# Substitutions in a minibinder against sigma-70 region 4

The target was region 4 of a Lachnospiraceae sigma-70, a member of the protein family that directs bacterial RNA polymerase to promoters.

Target sequence: MEAFVEKGNLFLLYSGLLKEKQRQIYEYHILEDMSFTEIGLEMGITRQAAQAVFRKADEKLKFIEENLHLAEKWLSIRRCAEEIQNKARDAEIKALAGEIIHGI

The starting binder, 93 residues long: PLSRREQERIERQEEALRGRIEATFGEALDAALSLPPEDVERVARILEDAKREAERLIRQMRDPQARRRLQRAANRGGRLFEILIDQRRRVHQ

Predicted starting complex, target first:
Amino acid sequence: MEAFVEKGNLFLLYSGLLKEKQRQIYEYHILEDMSFTEIGLEMGITRQAAQAVFRKADEKLKFIEENLHLAEKWLSIRRCAEEIQNKARDAEIKALAGEIIHGI
Amino acid sequence: PLSRREQERIERQEEALRGRIEATFGEALDAALSLPPEDVERVARILEDAKREAERLIRQMRDPQARRRLQRAANRGGRLFEILIDQRRRVHQ
């Protein structure tokens, strides 16, 4: 998997939560394949400043995904337990599924 | 430094070529999404054909700075293609 694909996925999902400068630098580097030197020239900042902003954006996107991924795992577990509760004929199995639903 | 008339001609040509590059990748993506998700080989071929067409379009631009901006547009189109195709594979697994 190319390195930009995973970062690109996070960017497409969460770019609206980045500050404008962070979003612009991240897009330039990940989508347009610009080096930090090129980004610095484009935006009138140093290469080091562009890289620092990129690193902060990257950390933020990773942090957001870690939290939403966990939230989506809980939703997936709930959906599975609800389906078991609906399809099961055995009262004990229905009760166990209900305990999962209400414990998560 | 170019005359005003020459700058306006370059800008019009750049805008036209950018539109064609963007359309090339848009049509490629539509075609790839019409294939079964597991058809990795044809999806890869569609992307490579789109990249080749974009390179052909970029070569029509003589101005070095305009050509560089068109290359950035092509990079973006290709990378968005790959990202969206990867998203599709995750949904169908």
């Amino acid at each position: 998997m190319e390195a930009f694909v995973e970062k690109g996925n996070l960017f497409l999902l969460y770019s609206g939560l980045l500050k404008e400068k962070q979003r612009q630098i991240y897009e330039y580097h990940i989508l347009e394949d610009m080096s930090f030197t090129e980004i610095g020239l484009e935006m009138g900042i140093t290469r080091q400043a562009a890289q620092a902003v990129f690193r902060k954006a990257d950390e933020k996107l990773k942090f957001i995904e870690e939290n939403l991924h966990l939230a989506e795992k809980w939703l997936s577990i709930r959906r599975c337990a609800e389906e078991i509760q609906n399809k099961a004929r055995d009262a004990e199995i229905k009760a166990l599924a209900g305990e999962i639903i209400h414990g998560i | 430094p170019l005359s005003r008339r020459e700058q306006e001609r370059i800008e019009r040509q750049e805008e036209a070529l950018r539109g064609r590059i963007e359309a090339t990748f848009g049509e490629a993506l539509d075609a790839a999404l019409s294939l079964p998700p597991e058809d990795v080989e044809r999806v890869a071929r569609i992307l490579e054909d789109a990249k080749r067409e974009a390179e052909r379009l970029i070569r029509q631009m003589r101005d070095p700075q305009a050509r560089r901006r068109l290359q950035r547009a092509a990079n973006r189109g290709g990378r968005l293609f790959e990202i969206l195709i990867d998203q599709r594979r995750r949904v169908h697994q």

The site was mostly helical. It combined an acidic patch (target E27, E32, D33 and E42) with a largely nonpolar surface (target F4, V5, G8, L12 and L31) that also held the polar N9. The binder met both with its third helix, directing R72, R76 and R79 toward the acids and L80 and I83 toward the nonpolar residues.

All structures and outcomes here were computed rather than measured, with changes in binding reflecting how a structure prediction model rated each interface. Each design was made from, and compared with, the best one so far, called the parent.

## R76L/I83Y

With R76L/I83Y, predicted binding was much weaker. Binder R76 had formed a salt bridge with target E27, while I83 had rested against target F4, G8, N9 and L12. Leucine removed a charge and tyrosine may have crowded a close fit, but the binder could not be placed reliably, and the two effects could not be separated.

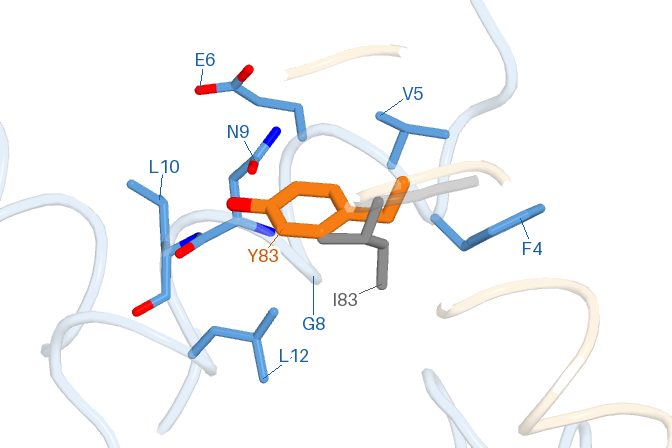
I83Y laid onto the parent's pose, with the old side chain in gray, the new one in orange and target residues, including F4, G8, N9 and L12, in blue. The close-ups each come from a single predicted structure, whose polar contacts are dashed; the text counts only contacts that most of the models share.

## R79W/L84D

R79W/L84D greatly weakened predicted binding. In the parent, binder R79 lay against target F4 and L31, paired with D33 and hydrogen-bonded to the backbone of I30. Tryptophan could not supply that charge pairing. Binder L84 had only grazed target L12, though aspartate would put a charge near that nonpolar residue. Either substitution could have been responsible.

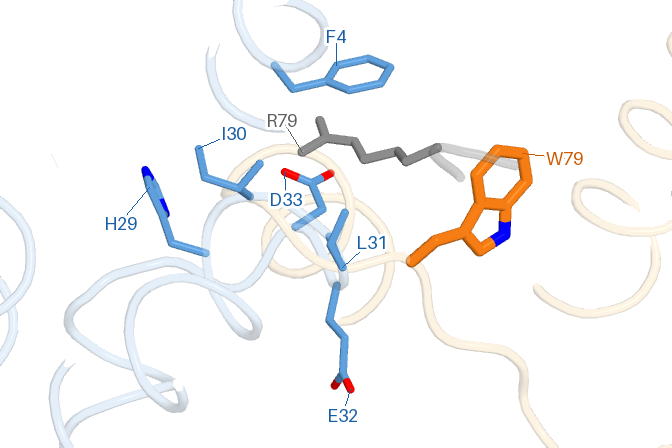
R79W overlaid on the parent's pose, near target F4, I30, L31 and D33.

## R76K

Predicted binding was about the same after R76K. Lysine preserved the salt bridge to target E27 and the backbone hydrogen bond with target L31, suggesting that either positive side chain could serve. Elsewhere, binder R90 lost its salt bridge to target E6. The parent was kept.

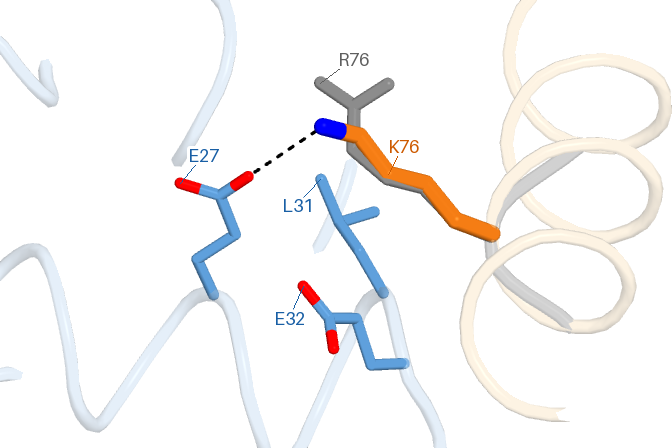
R76K beside target E27, L31 and E32, with the parent laid onto the new pose.

## D86E

D86E left predicted binding essentially unchanged. Binder D86 had touched target V5 and hydrogen-bonded to N9. The longer glutamate kept V5 and reached target M1 but gave up that bond, while binder R79 gained one to the backbone of target H29. These changes may have offset each other, and the substitution was not carried forward.

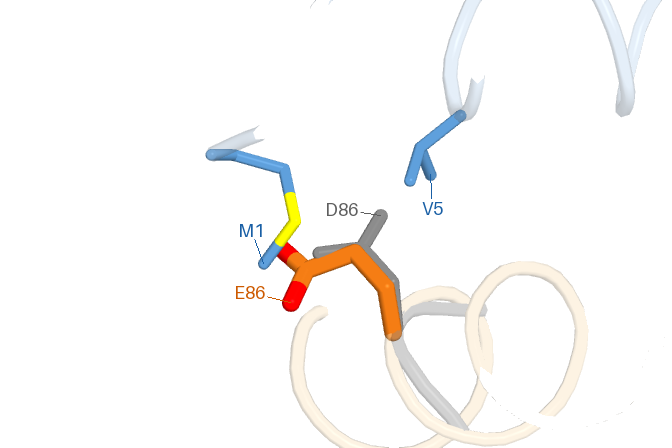
D86E beside target M1 and V5, with the parent laid onto the new pose.

## R62G

The R62G design had far weaker predicted binding. Binder R62 sat in a loop without lasting target contact, so the contacts did not explain the loss. Glycine may have loosened the loop leading toward the binding helix.

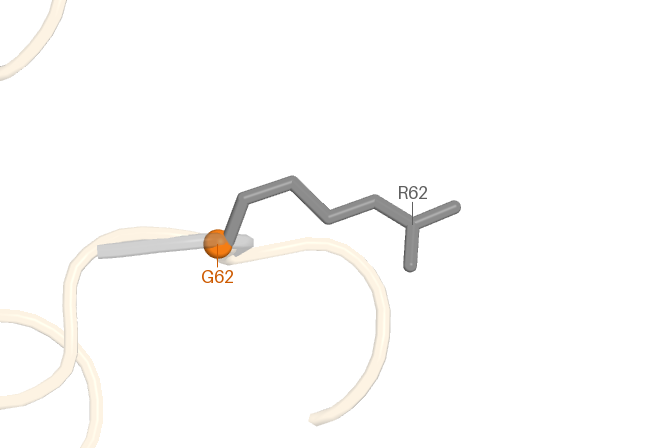
R62G on the parent's pose, with no target residue near enough to draw.

## N75T/Q87H

N75T/Q87H made predicted binding weaker. Binder N75 had leaned on target E32 and D33, and Q87 had hydrogen-bonded to target N9. Threonine branches close to the backbone and suits helices poorly, while histidine might not reproduce glutamine's bonding geometry. Without a dependable model of the complex, both explanations remained open.

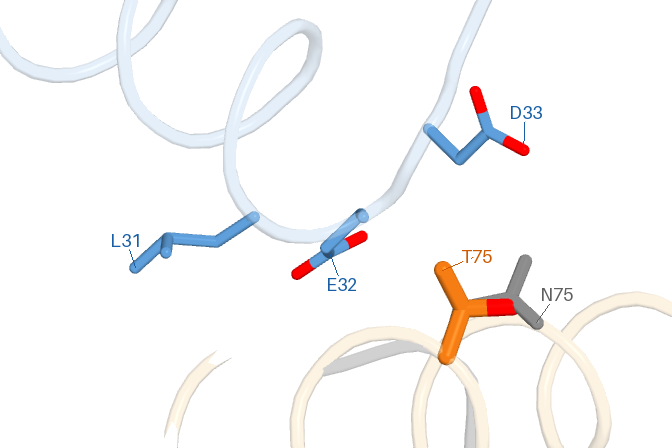
N75T on the parent's pose, next to target L31, E32 and D33.

## A66G/R76K

For A66G/R76K, predicted binding was much weaker. R76K alone had been neutral, which pointed to A66G. Binder A66 lay in the third helix and had no regular partner on the target. Alanine favors helices whereas glycine tends to fray them, so the cost plausibly arose within the binder's own fold.

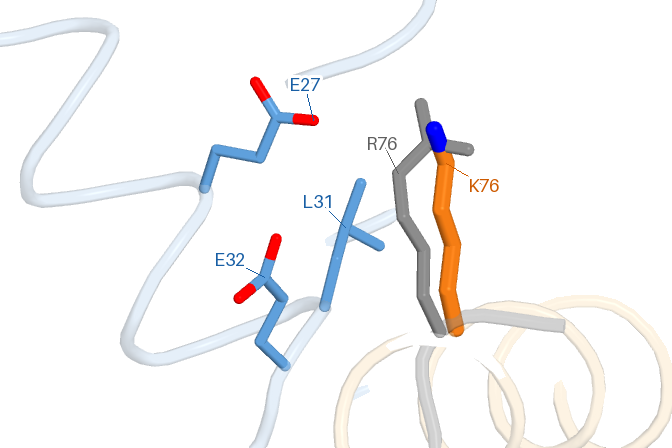
R76K superimposed on the parent's pose, by target E27, L31 and E32.

## R76L/R79I

Predicted binding weakened sharply with R76L/R79I. The two binder arginines had formed salt bridges with target E27 and D33, respectively. Their replacements might have suited nearby target L31, but neither could pair with an acid. The loss of charge was a likely cause, though each position's share was unknown.

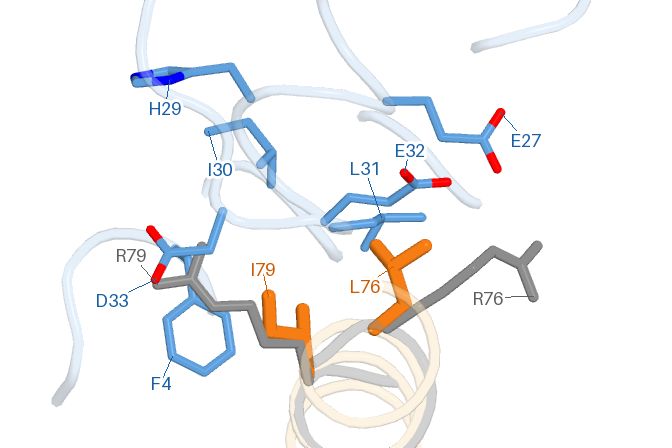
R76L and R79I on the parent's pose, among target F4, E27, L31 and D33.

## R76K/D86W

For R76K/D86W, predicted binding was much stronger. Binder K76 retained the salt bridge to target E27. At position 86, tryptophan traded aspartate's hydrogen bond to target N9 for contact across target M1, V5 and N9. The salt bridge from binder R90 to target E6 again disappeared.

Because R76K alone had made little difference, the gain was attributable to D86W, at least alongside K76. The broad indole ring probably covered the nonpolar methionine and valine better than either aspartate or glutamate had. This design became the parent.

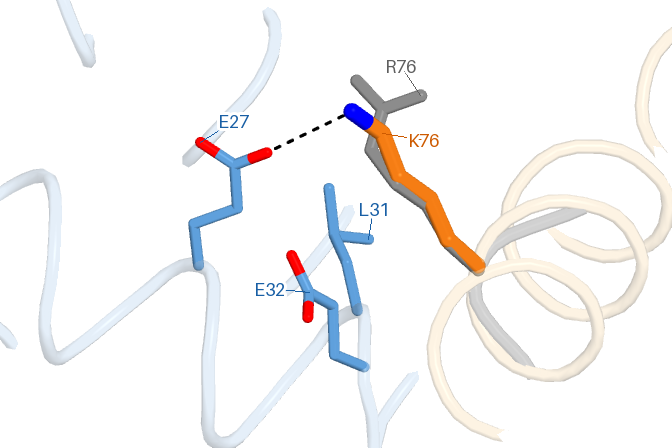
R76K near target E27, L31 and E32, with the earlier binder laid onto the new pose.

## R72F/R79W

R72F/R79W gave far weaker predicted binding than the new parent. Binder R72 had formed salt bridges with target E32 and E42 and touched M34, while binder R79 had paired with target D33. Aromatic rings apparently could not compensate for these charge pairs. As before, R79W came with a second substitution, leaving its own cost unknown.

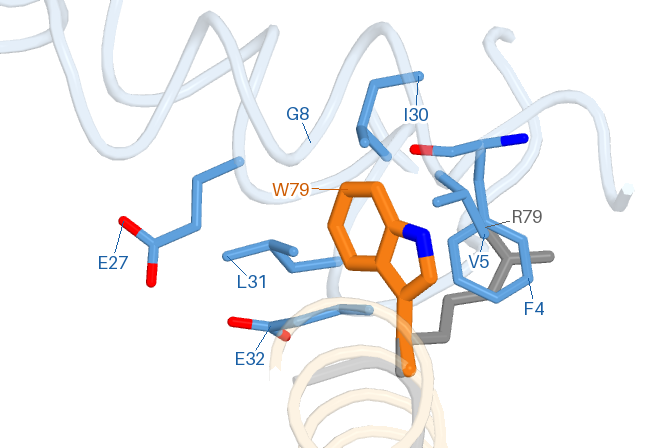
R79W on the parent's pose, with target F4, I30, L31 and E32.

## R79K/W86D

After R79K/W86D, predicted binding was much weaker. Restoring aspartate removed the ring that had covered target M1, V5 and N9, presumably undoing the earlier gain. Yet the R76K design, which also carried D86, had been placed reliably, and this one was not. Their only difference was R79K, suggesting that lysine could not match arginine's ability to engage target D33 and the I30 backbone together.

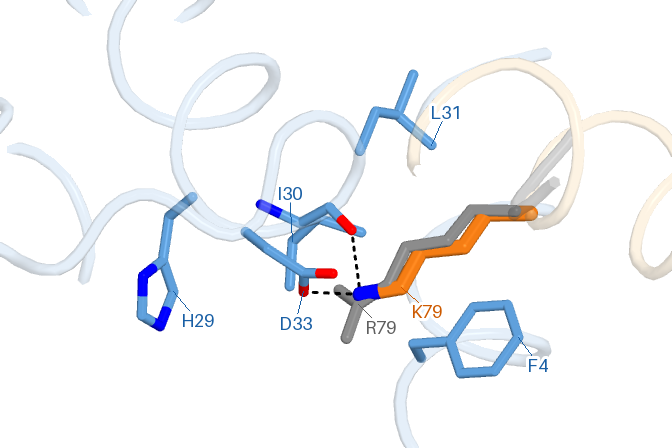
R79K with target F4, H29, I30, L31 and D33.

## V91T

V91T weakened predicted binding considerably. Near the end of the third helix, binder V91 had nestled against target L75, R78, R79 and E82. Threonine has nearly valine's shape but replaces a methyl with a hydroxyl. The result suggested a nonpolar contact, since even charged residues offer hydrocarbon surface along their side chains.

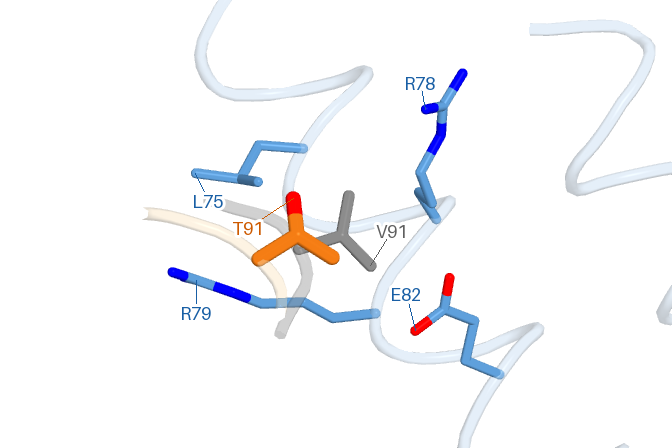
V91T on the parent's pose, against target L75, R78, R79 and E82.

## N75Y/H92L

The pair N75Y/H92L produced much weaker predicted binding. Binder N75 had hydrogen-bonded to the backbone of target E32, and H92 to target E82. Tyrosine may have been too large for the first site, and leucine's side chain could not hydrogen-bond at the second. Neither was tested alone.

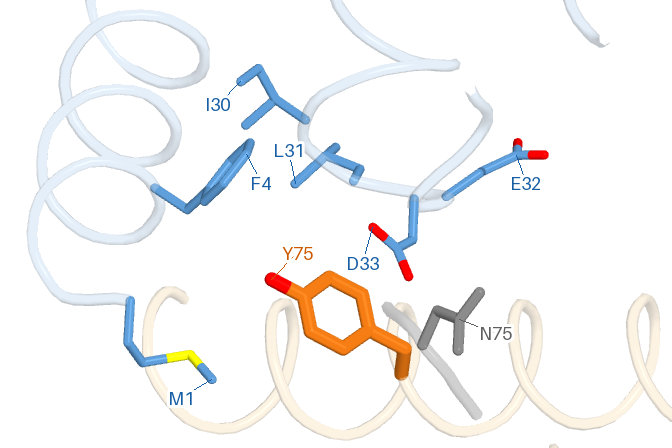
N75Y with target residues including F4, L31, E32 and D33.

## R72Y/N75K

Predicted binding was far weaker with R72Y/N75K. Tyrosine removed the charge that had paired with target E32 and E42, and lysine replaced the amide bonded to the E32 backbone. Net charge was unchanged, which suggested that the acidic patch needed particular groups in particular places.

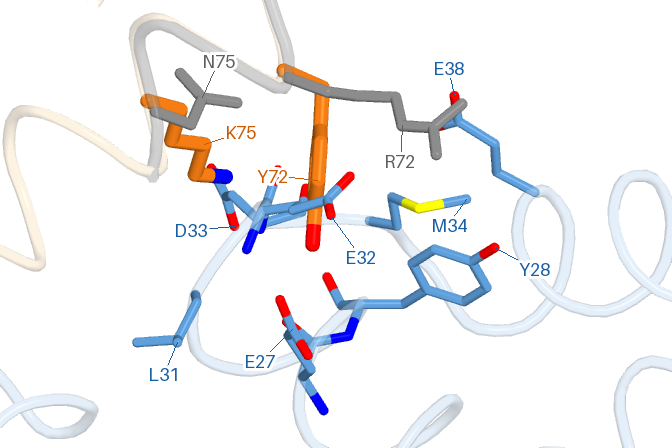
R72Y and N75K on the parent's pose, near target E32, D33, M34 and E38.

## K76L

On its own, K76L made predicted binding much weaker. Binder K76 had paired with target E27, touched L31 and shared a backbone hydrogen bond with it. Leucine could in principle keep both L31 interactions, but not the salt bridge. Since arginine and lysine had performed alike, positive charge appeared to be the requirement here.

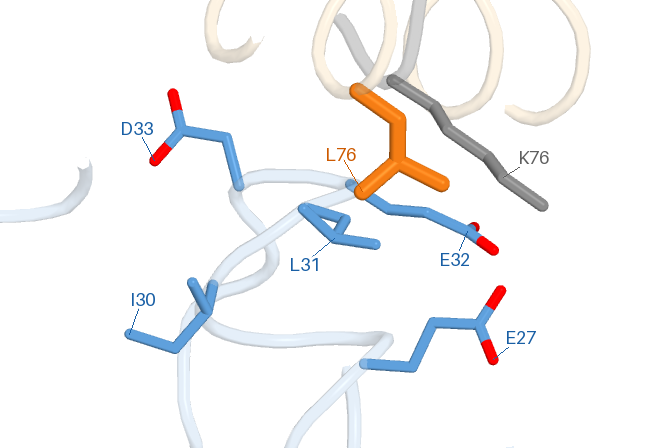
K76L on the parent's pose, beside target E27, L31 and E32.

## Q87F

Q87F led to far weaker predicted binding. Binder Q87 had hydrogen-bonded to target N9, which a phenyl ring cannot do in the same way. The lost bond or the added bulk may have been responsible, but the modelled complex was too uncertain to tell.

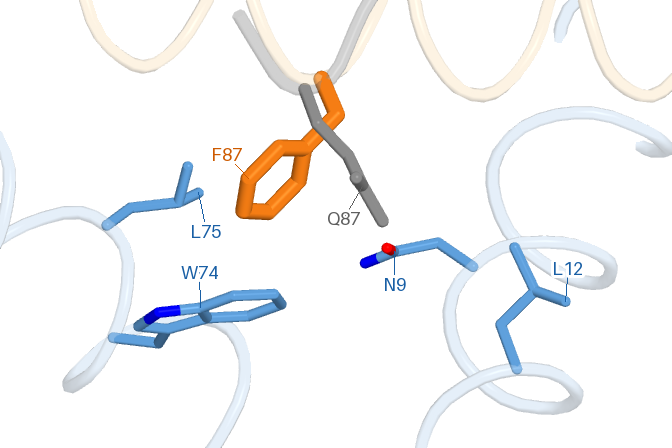
Q87F among target N9, L12, W74 and L75.

## R88N

R88N led to stronger predicted binding. Binder R88 had made no persistent target contact, and asparagine only brushed target R78. Elsewhere, binder W86 gained contact with target E6, and binder Q87 and V91 with target W74, while binder R68 lost a salt bridge to target E38. Removing a positive charge near target R78 may have eased repulsion and let this end of the helix settle closer. The design became the parent.

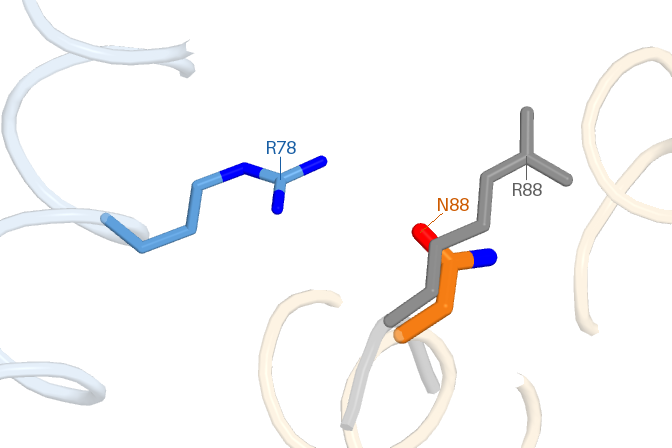
R88N beside target R78.

## I85V

With I85V, predicted binding was weaker. Neither side chain at binder position 85 consistently touched the target, yet W86 lost contact with target E6 and N9, and Q87 lost its hydrogen bond to N9. The smaller valine may have altered how the helix was supported, shifting its neighbors. The parent was retained.

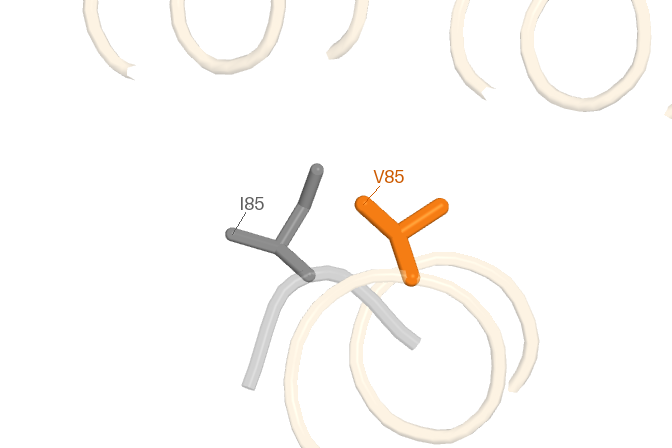
I85V, with no target residue close enough to show.

## The final design

The best design overall carried R76K/D86W/R88N. Its predicted binding was much stronger than that of the starting binder, and its interface was modelled with confidence.

Final sequence: PLSRREQERIERQEEALRGRIEATFGEALDAALSLPPEDVERVARILEDAKREAERLIRQMRDPQARRRLQRAANKGGRLFEILIWQNRRVHQ

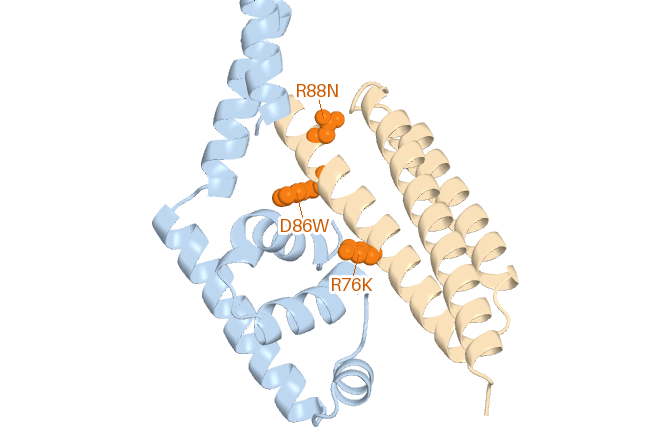
The whole final complex, with the target pale blue, the binder pale orange and the R76K/D86W/R88N side chains as orange spheres.

## What the target wanted from a binder

At the acidic patch, the predictions favored well-placed positive charges: lysine or arginine at binder position 76, and arginines at 72 and 79, with asparagine at 75. The evidence for 72, 75 and 79 came from paired substitutions and was less direct. Binder L80 and I83 covered the nonpolar middle of the site, though neither was varied alone.

Farther along the helix, the predictions favored tryptophan at 86 over target M1 and V5, a hydrogen-bonding glutamine at 87 for target N9, neutral asparagine over arginine at 88, and nonpolar valine at 91. They disfavored replacing the charged anchors with hydrophobic residues, putting phenylalanine at 87 or adding a hydroxyl at 91. They also argued against glycine at 62 or 66 and against shortening I85, positions that probably supported the binding helix without steadily touching the target.